# Mutating a helical minibinder against a sigma-70 region 4 domain protein

The surface that the binder covers is a patch of hydrophobic side chains and exposed backbone, formed by the target's N-terminal helix, a short strand and the loops flanking that strand. The target is an RNA polymerase sigma factor 70 region 4 type 2 domain-containing protein from Rhizobiaceae, and the binder is a 64-residue minibinder. All structures and rankings here come from computation, and none has been measured.

Target sequence: MSEDLSNDLVVLLGEDGFFALVEAHAGVRLYVPADPARSDLSSTIGNDAASRLAKSYPGGYIRVPLAREFRARRYVRDEMSNRDIARRLGLTESGVERLLKRARKSKPLGPRRKKDPRQIDMFDHPPD

Starting binder: NEDDEERQVEIEDTEVYIDLAINLIQYYERRMRQGESDEEDRRARRRLLRILRRLRRKLRRLRQ

The binder's first helix supplies most of the starting interface. Its Asp13 hydrogen-bonds to the backbone of target Leu66, its Asp19 pairs with target Arg63, and its Val16, Tyr17, Leu20 and Leu24 together cover target Leu5, Tyr57 and Pro65. On the second helix, binder Arg47 and Arg54 pair with target Asp8 and Asp4. Each variant is made from and compared with the incumbent, the best design so far.

## E15N+R30H

E15N+R30H ranks far lower than the starting design. Binder Glu15 only grazes target Arg63, as binder Arg30 does target Lys55, Ser56 and Pro58, yet the variant has no reliable docked position. Such light contacts do not explain so large a loss.

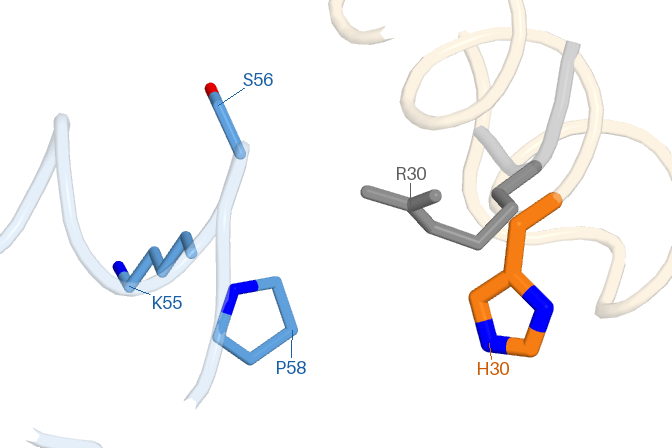
R30H beside target Lys55, Ser56 and Pro58, with the old side chain gray, the new one orange and target residues blue. These views use one predicted model apiece and draw its polar contacts as dashes; some don't hold up in repeat predictions, and the text doesn't count them.

## V9Y

With V9Y, predicted binding is reduced. Binder Val9 hardly reaches target Leu66 and Arg68, whereas tyrosine lies against both and hydrogen-bonds to the Arg68 backbone. Salt bridges to target Arg98 and Arg102 also appear, while binder Ala21 leaves target Leu5. These changes are mostly gains and offer no clear reason for the drop.

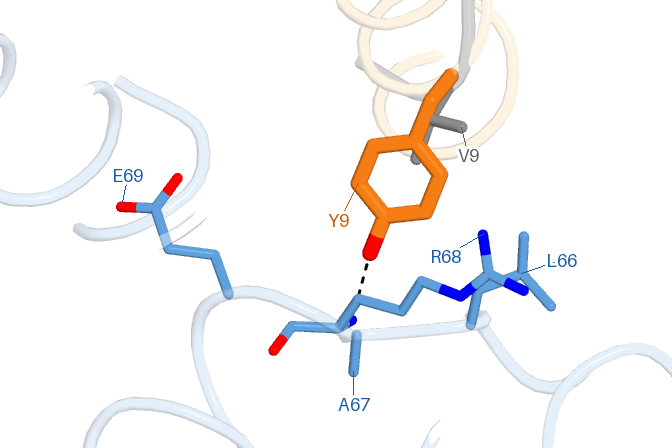
V9Y near target Leu66, Ala67, Arg68 and Glu69, with the old binder superposed on the new pose.

## V16W+L24I

V16W+L24I sharply reduces predicted binding. In the incumbent, binder Val16 sits against target Arg63, Val64 and Pro65, and binder Leu24 against target Tyr57; the variant finds no convincing pose. Tryptophan may be too bulky for the valine's site, but its effect cannot be separated from that of the isoleucine.

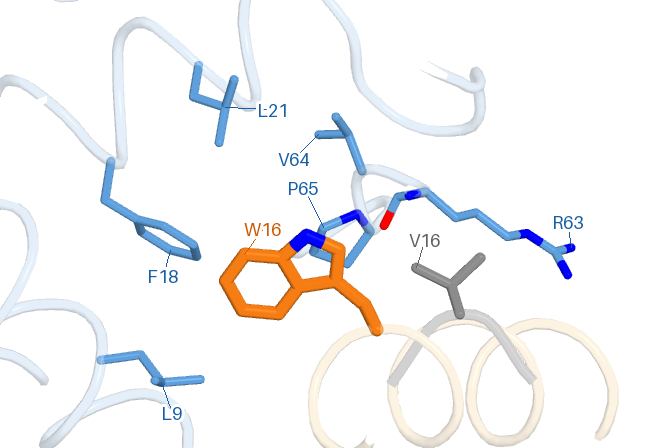
V16W among target Leu9, Phe18, Arg63, Val64 and Pro65.

## D19L

The D19L variant ranks lower. Binder residue 19 trades its salt bridge with target Arg63 for packing against target Tyr57. The binder shifts, gaining salt bridges to target Arg98 and Arg102, but its Tyr17 lets go of target Leu5 and Ser6. The original charge pair probably helps hold the helix in register.

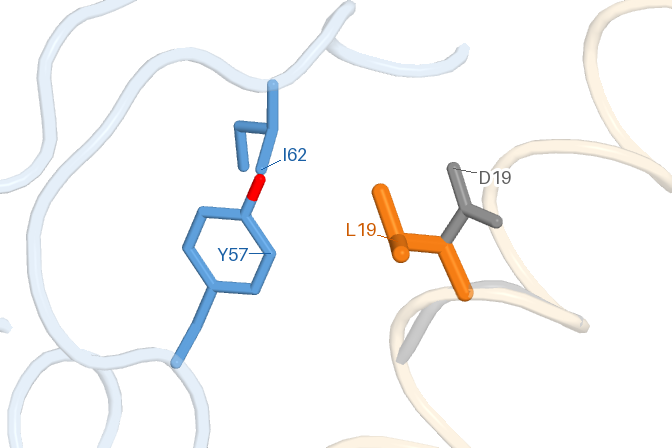
D19L near target Tyr57 and Ile62, with the old binder superposed on the new pose.

## L20Y

Predicted binding is reduced by L20Y. Binder Leu20 rests on target Tyr57 and Pro65; tyrosine keeps Tyr57, reaches target Leu9 and Ile62, and hydrogen-bonds to the backbone of target Arg63. The pose moves and binder Ala21, Leu24 and Tyr27 each lose a contact, suggesting that the ring fits at its neighbors' expense.

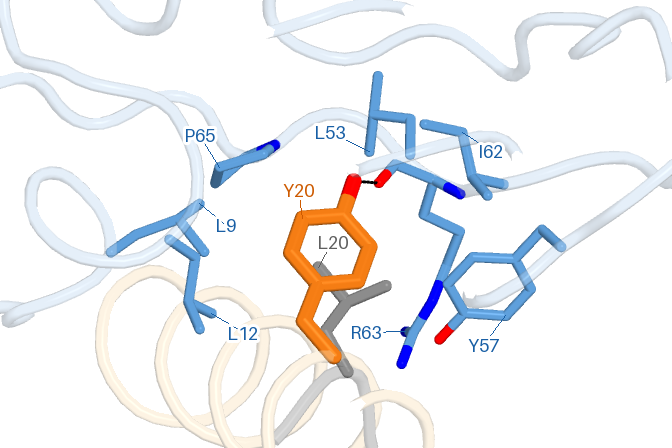
L20Y among target Leu9, Tyr57, Ile62 and Arg63, with the old binder superposed on the new pose.

## L24Q

L24Q ranks far below the incumbent. Binder Leu24 lies against target Tyr57, and with glutamine there the complex cannot be modelled with confidence. This single mutation suggests that nonpolar contact with that ring matters, as a polar amide is costly to bury without partners.

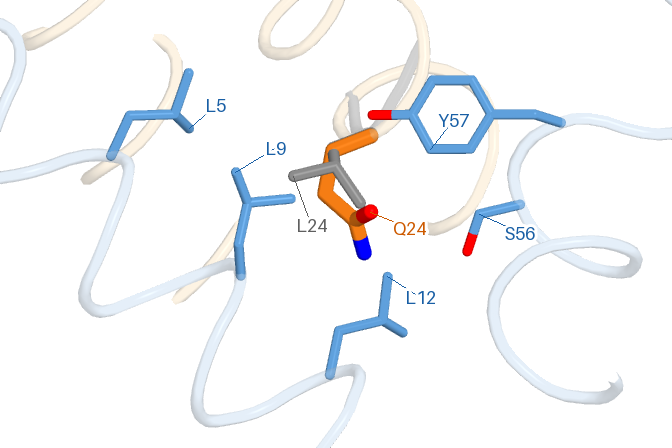
L24Q near target Leu5, Leu9 and Tyr57, with the variant superposed on the earlier pose.

## Y27D+R47D

For Y27D+R47D, predicted binding is reduced. Binder Tyr27 loses its packing against target Lys55 and Ser56, and binder residue 47 gives up its salt bridge with target Asp8, merely brushing target Met122. The shifted pose also breaks the pair between binder Asp19 and target Arg63. Either mutation could be responsible.

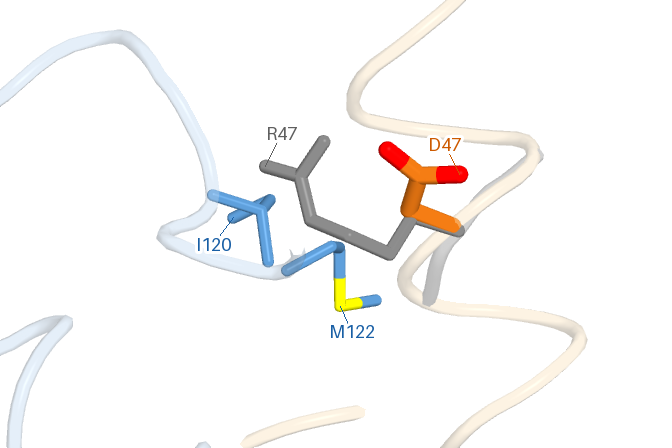
R47D near target Ile120 and Met122, with the old binder superposed on the new pose.

## V16Y+Y17Q

The V16Y+Y17Q variant ranks much lower. Both original binder residues touch target Pro65, and Tyr17 also contacts target Leu5 and Ser6. No dependable pose survives the change. A large ring at binder position 16 again accompanies a heavy loss, though again it is not tested alone.

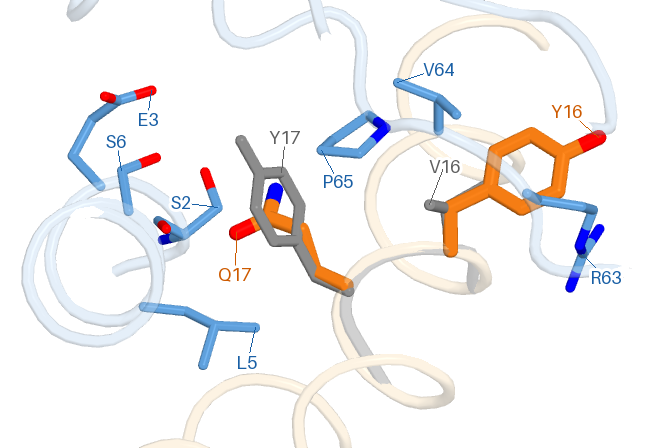
V16Y+Y17Q near target Leu5, Ser6, Arg63 and Pro65, with the variant superposed on the earlier pose.

## D13M+R30S

D13M+R30S greatly reduces predicted binding, leaving the binder's placement uncertain. Methionine cannot reproduce the hydrogen bond from the carboxylate of binder Asp13 to the backbone of target Leu66. That is a plausible cause, but binder Arg30, despite its faint contacts, has now changed in two severe losses and cannot be dismissed.

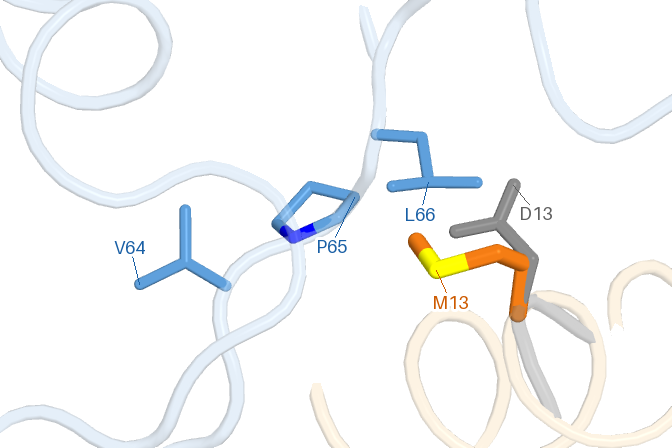
D13M beside target Val64, Pro65 and Leu66, with the variant superposed on the earlier pose.

## L24S+L48K

L24S+L48K ranks lower. Serine at binder position 24 scarcely reaches target Tyr57, while lysine at 48 keeps the leucine's contact with target Asp8 and adds a salt bridge. The binder shifts and its Leu20 leaves target Pro65. The new charge pair may partly offset the lost packing, though neither mutation is isolated.

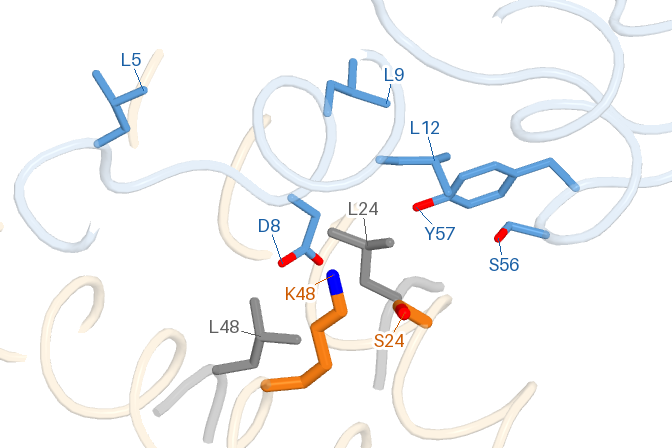
L24S+L48K near target Leu5, Asp8, Leu9 and Tyr57.

## L20P

Predicted binding falls steeply with L20P. Binder Leu20 packs against target Tyr57 and Pro65, and the proline variant has no trustworthy pose. Proline lacks the amide hydrogen that a helix needs, so it probably distorts the main binding helix as well as removing packing.

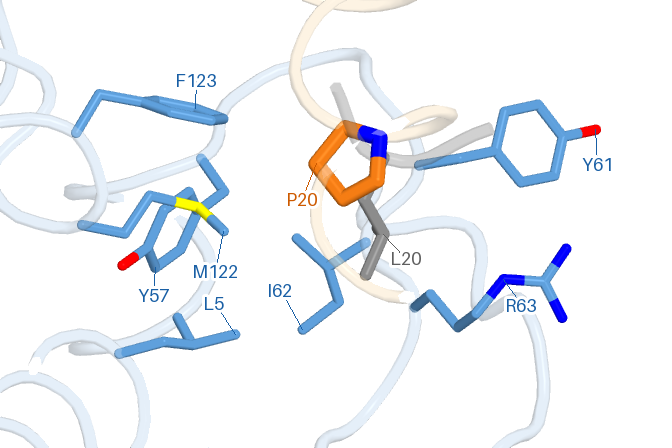
L20P among target Leu5, Tyr57, Ile62 and Arg63.

## L20F

The L20F variant ranks lower. Phenylalanine retains target Pro65 and reaches target Leu9 and Ile62, but both it and binder Leu24 lose target Tyr57, and binder Ala21 loses target Leu5. As with tyrosine, an aromatic ring seems to fit less comfortably than leucine.

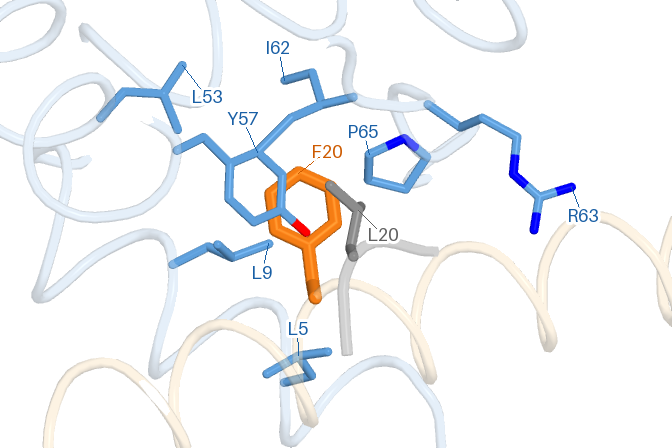
L20F among target Leu9, Tyr57, Ile62 and Pro65.

## Y17I

Y17I reduces predicted binding. Binder Tyr17 contacts target Leu5 and Pro65 and hydrogen-bonds to target Ser6, whereas isoleucine touches only target Leu9. In the altered pose, binder Asp19 and Leu20 lose target Arg63 and Pro65, respectively. Hydrophobicity alone appears insufficient here, and the starting design remains the incumbent.

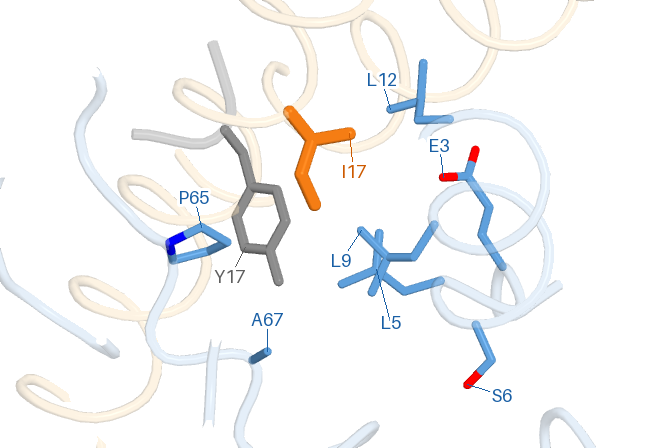
Y17I near target Leu5, Ser6, Leu9 and Pro65.

## D3T

D3T ranks higher and becomes the incumbent. Binder Asp3 has no persistent target contact, but threonine packs against target Arg98. As the pose adjusts, binder Glu2 pairs with that arginine, and binder Asp13 gains contact with target Pro65 and a hydrogen bond to the backbone of target Ala67. The benefit may come from this reseating as much as from threonine's own contact.

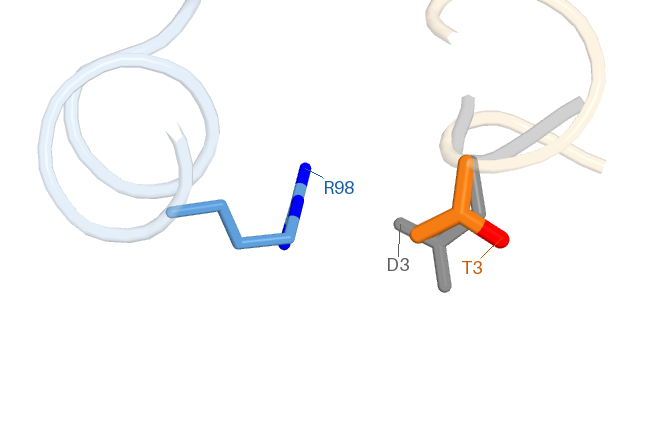
D3T beside target Arg98, with the old binder superposed on the new pose.

## D19L+Y27F

Added to D3T, D19L+Y27F ranks far lower. Binder Asp19, now only skimming target Arg63, becomes a leucine whose backbone hydrogen-bonds to target Tyr57. Binder Phe27 keeps target Lys55 but loses Ser56, and the pose shifts. D19L is unfavorable alone in the starting design, but these modest contact changes do not account for the size of the drop.

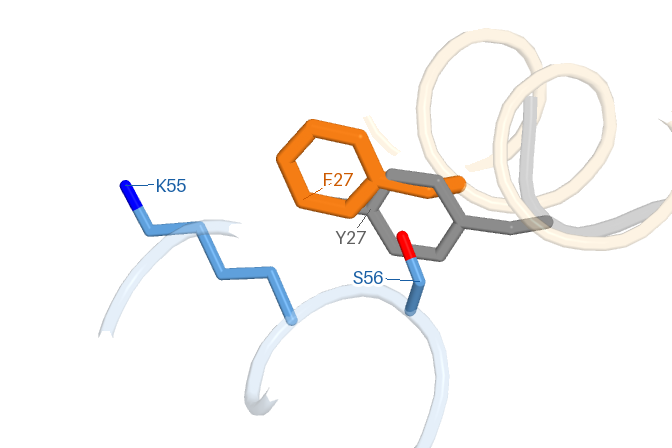
Y27F beside target Lys55 and Ser56.

## D13E+Y17E

With D13E+Y17E, predicted binding is improved, and both mutations join D3T in the incumbent. Binder Glu13 preserves the hydrogen bonds to the backbone of target Leu66 and Ala67. Binder residue 17, which as tyrosine now touches target Leu9, Phe18, Pro65 and Ala67, lies against target Leu5 as glutamate.

In the shifted pose, binder Leu20 also reaches Leu5 and binder Arg30 bonds to the backbone of target Lys55, while binder Glu2 and Thr3 release target Arg98. The helix may simply sit better, and neither mutation can take the credit alone.

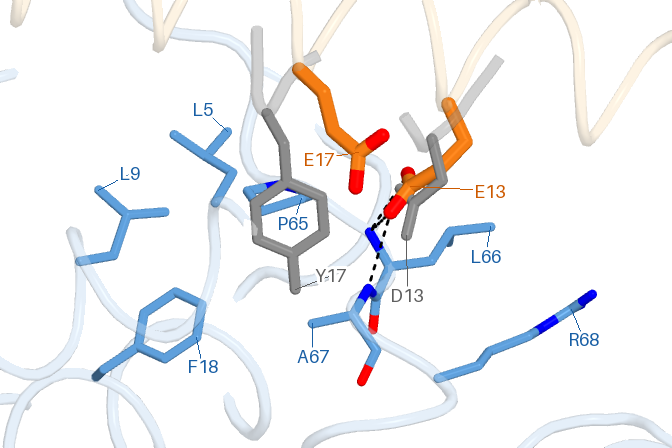
D13E+Y17E near target Leu5, Pro65, Leu66 and Ala67.

## N23D

N23D ranks higher and is carried forward. Binder Asn23 rests on target Tyr57; aspartate instead forms a salt bridge with target Arg29, packs against target Tyr61 and Ile62, and hydrogen-bonds to the backbone of target Arg63. The two side chains are nearly the same size, so charge and hydrogen bonding probably drive the change. The binder moves again, its Glu13 giving up the backbone of target Leu66 and Ala67 while its Glu2 and Glu5 engage target Arg98 and Thr92.

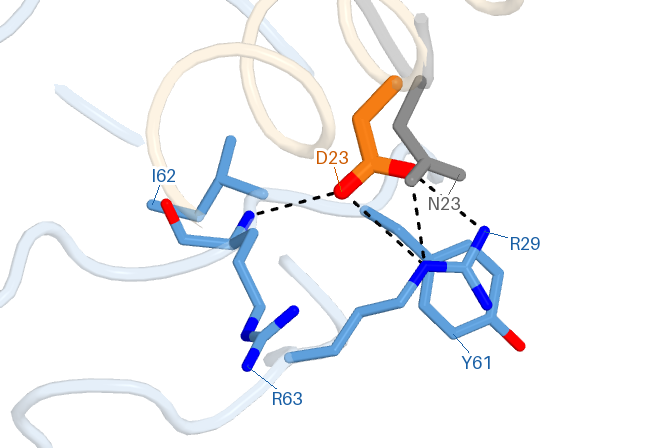
N23D among target Arg29, Tyr61, Ile62 and Arg63, with the old binder superposed on the new pose.

## D3T+D13E+Y17E+N23D

The best design overall carries D3T+D13E+Y17E+N23D. It ranks far higher than the start, and its interface is predicted with confidence.

Final binder: NETDEERQVEIEETEVEIDLAIDLIQYYERRMRQGESDEEDRRARRRLLRILRRLRRKLRRLRQ

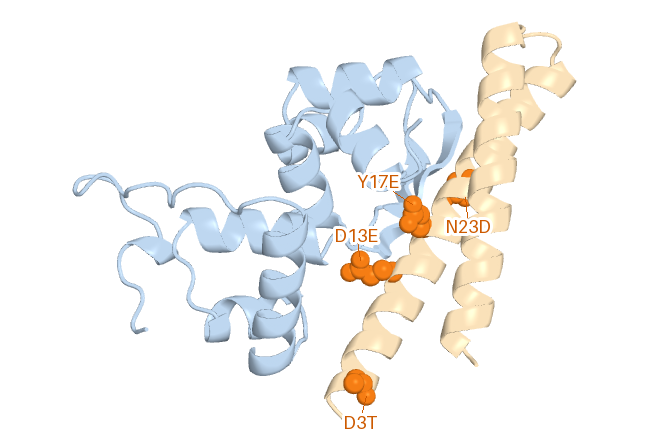
The whole final complex, with the target pale blue, the binder pale orange and the side chains that differ from the start as orange spheres.

The predictions favor a helix with a compact hydrophobic center flanked by acids. Binder Val16, Leu20 and Leu24 form that center, covering target Leu5, Tyr57, Ile62 and Pro65. Leucine outranks every replacement tried at 20 and 24, while the case for valine at 16 rests on double mutations.

Carboxylates suit the surrounding arginines and exposed backbone. Binder Asp23 pairs with target Arg29, binder Asp19 with target Arg63, and binder Glu12 and Glu13 with target Arg68, with single mutations supporting the acids at 19 and 23. Binder Glu2, Glu5 and Glu6 extend the pattern to target Arg98 and Arg102, although threonine is preferred to aspartate at binder position 3. Binder Glu17 is supported only alongside Glu13, and it sits near the like charge of target Asp4. At the edges, the favored design keeps binder Tyr27 and Arg30 hydrogen-bonded to target backbone, and binder Arg47 opposite target Asp8.

In the binder, the predictions argue against proline or aromatic rings at 20, polar residues at 24, leucine at 19, isoleucine at 17, tyrosine at 9 and, less certainly, bulky rings at 16 or loss of the acid at 13.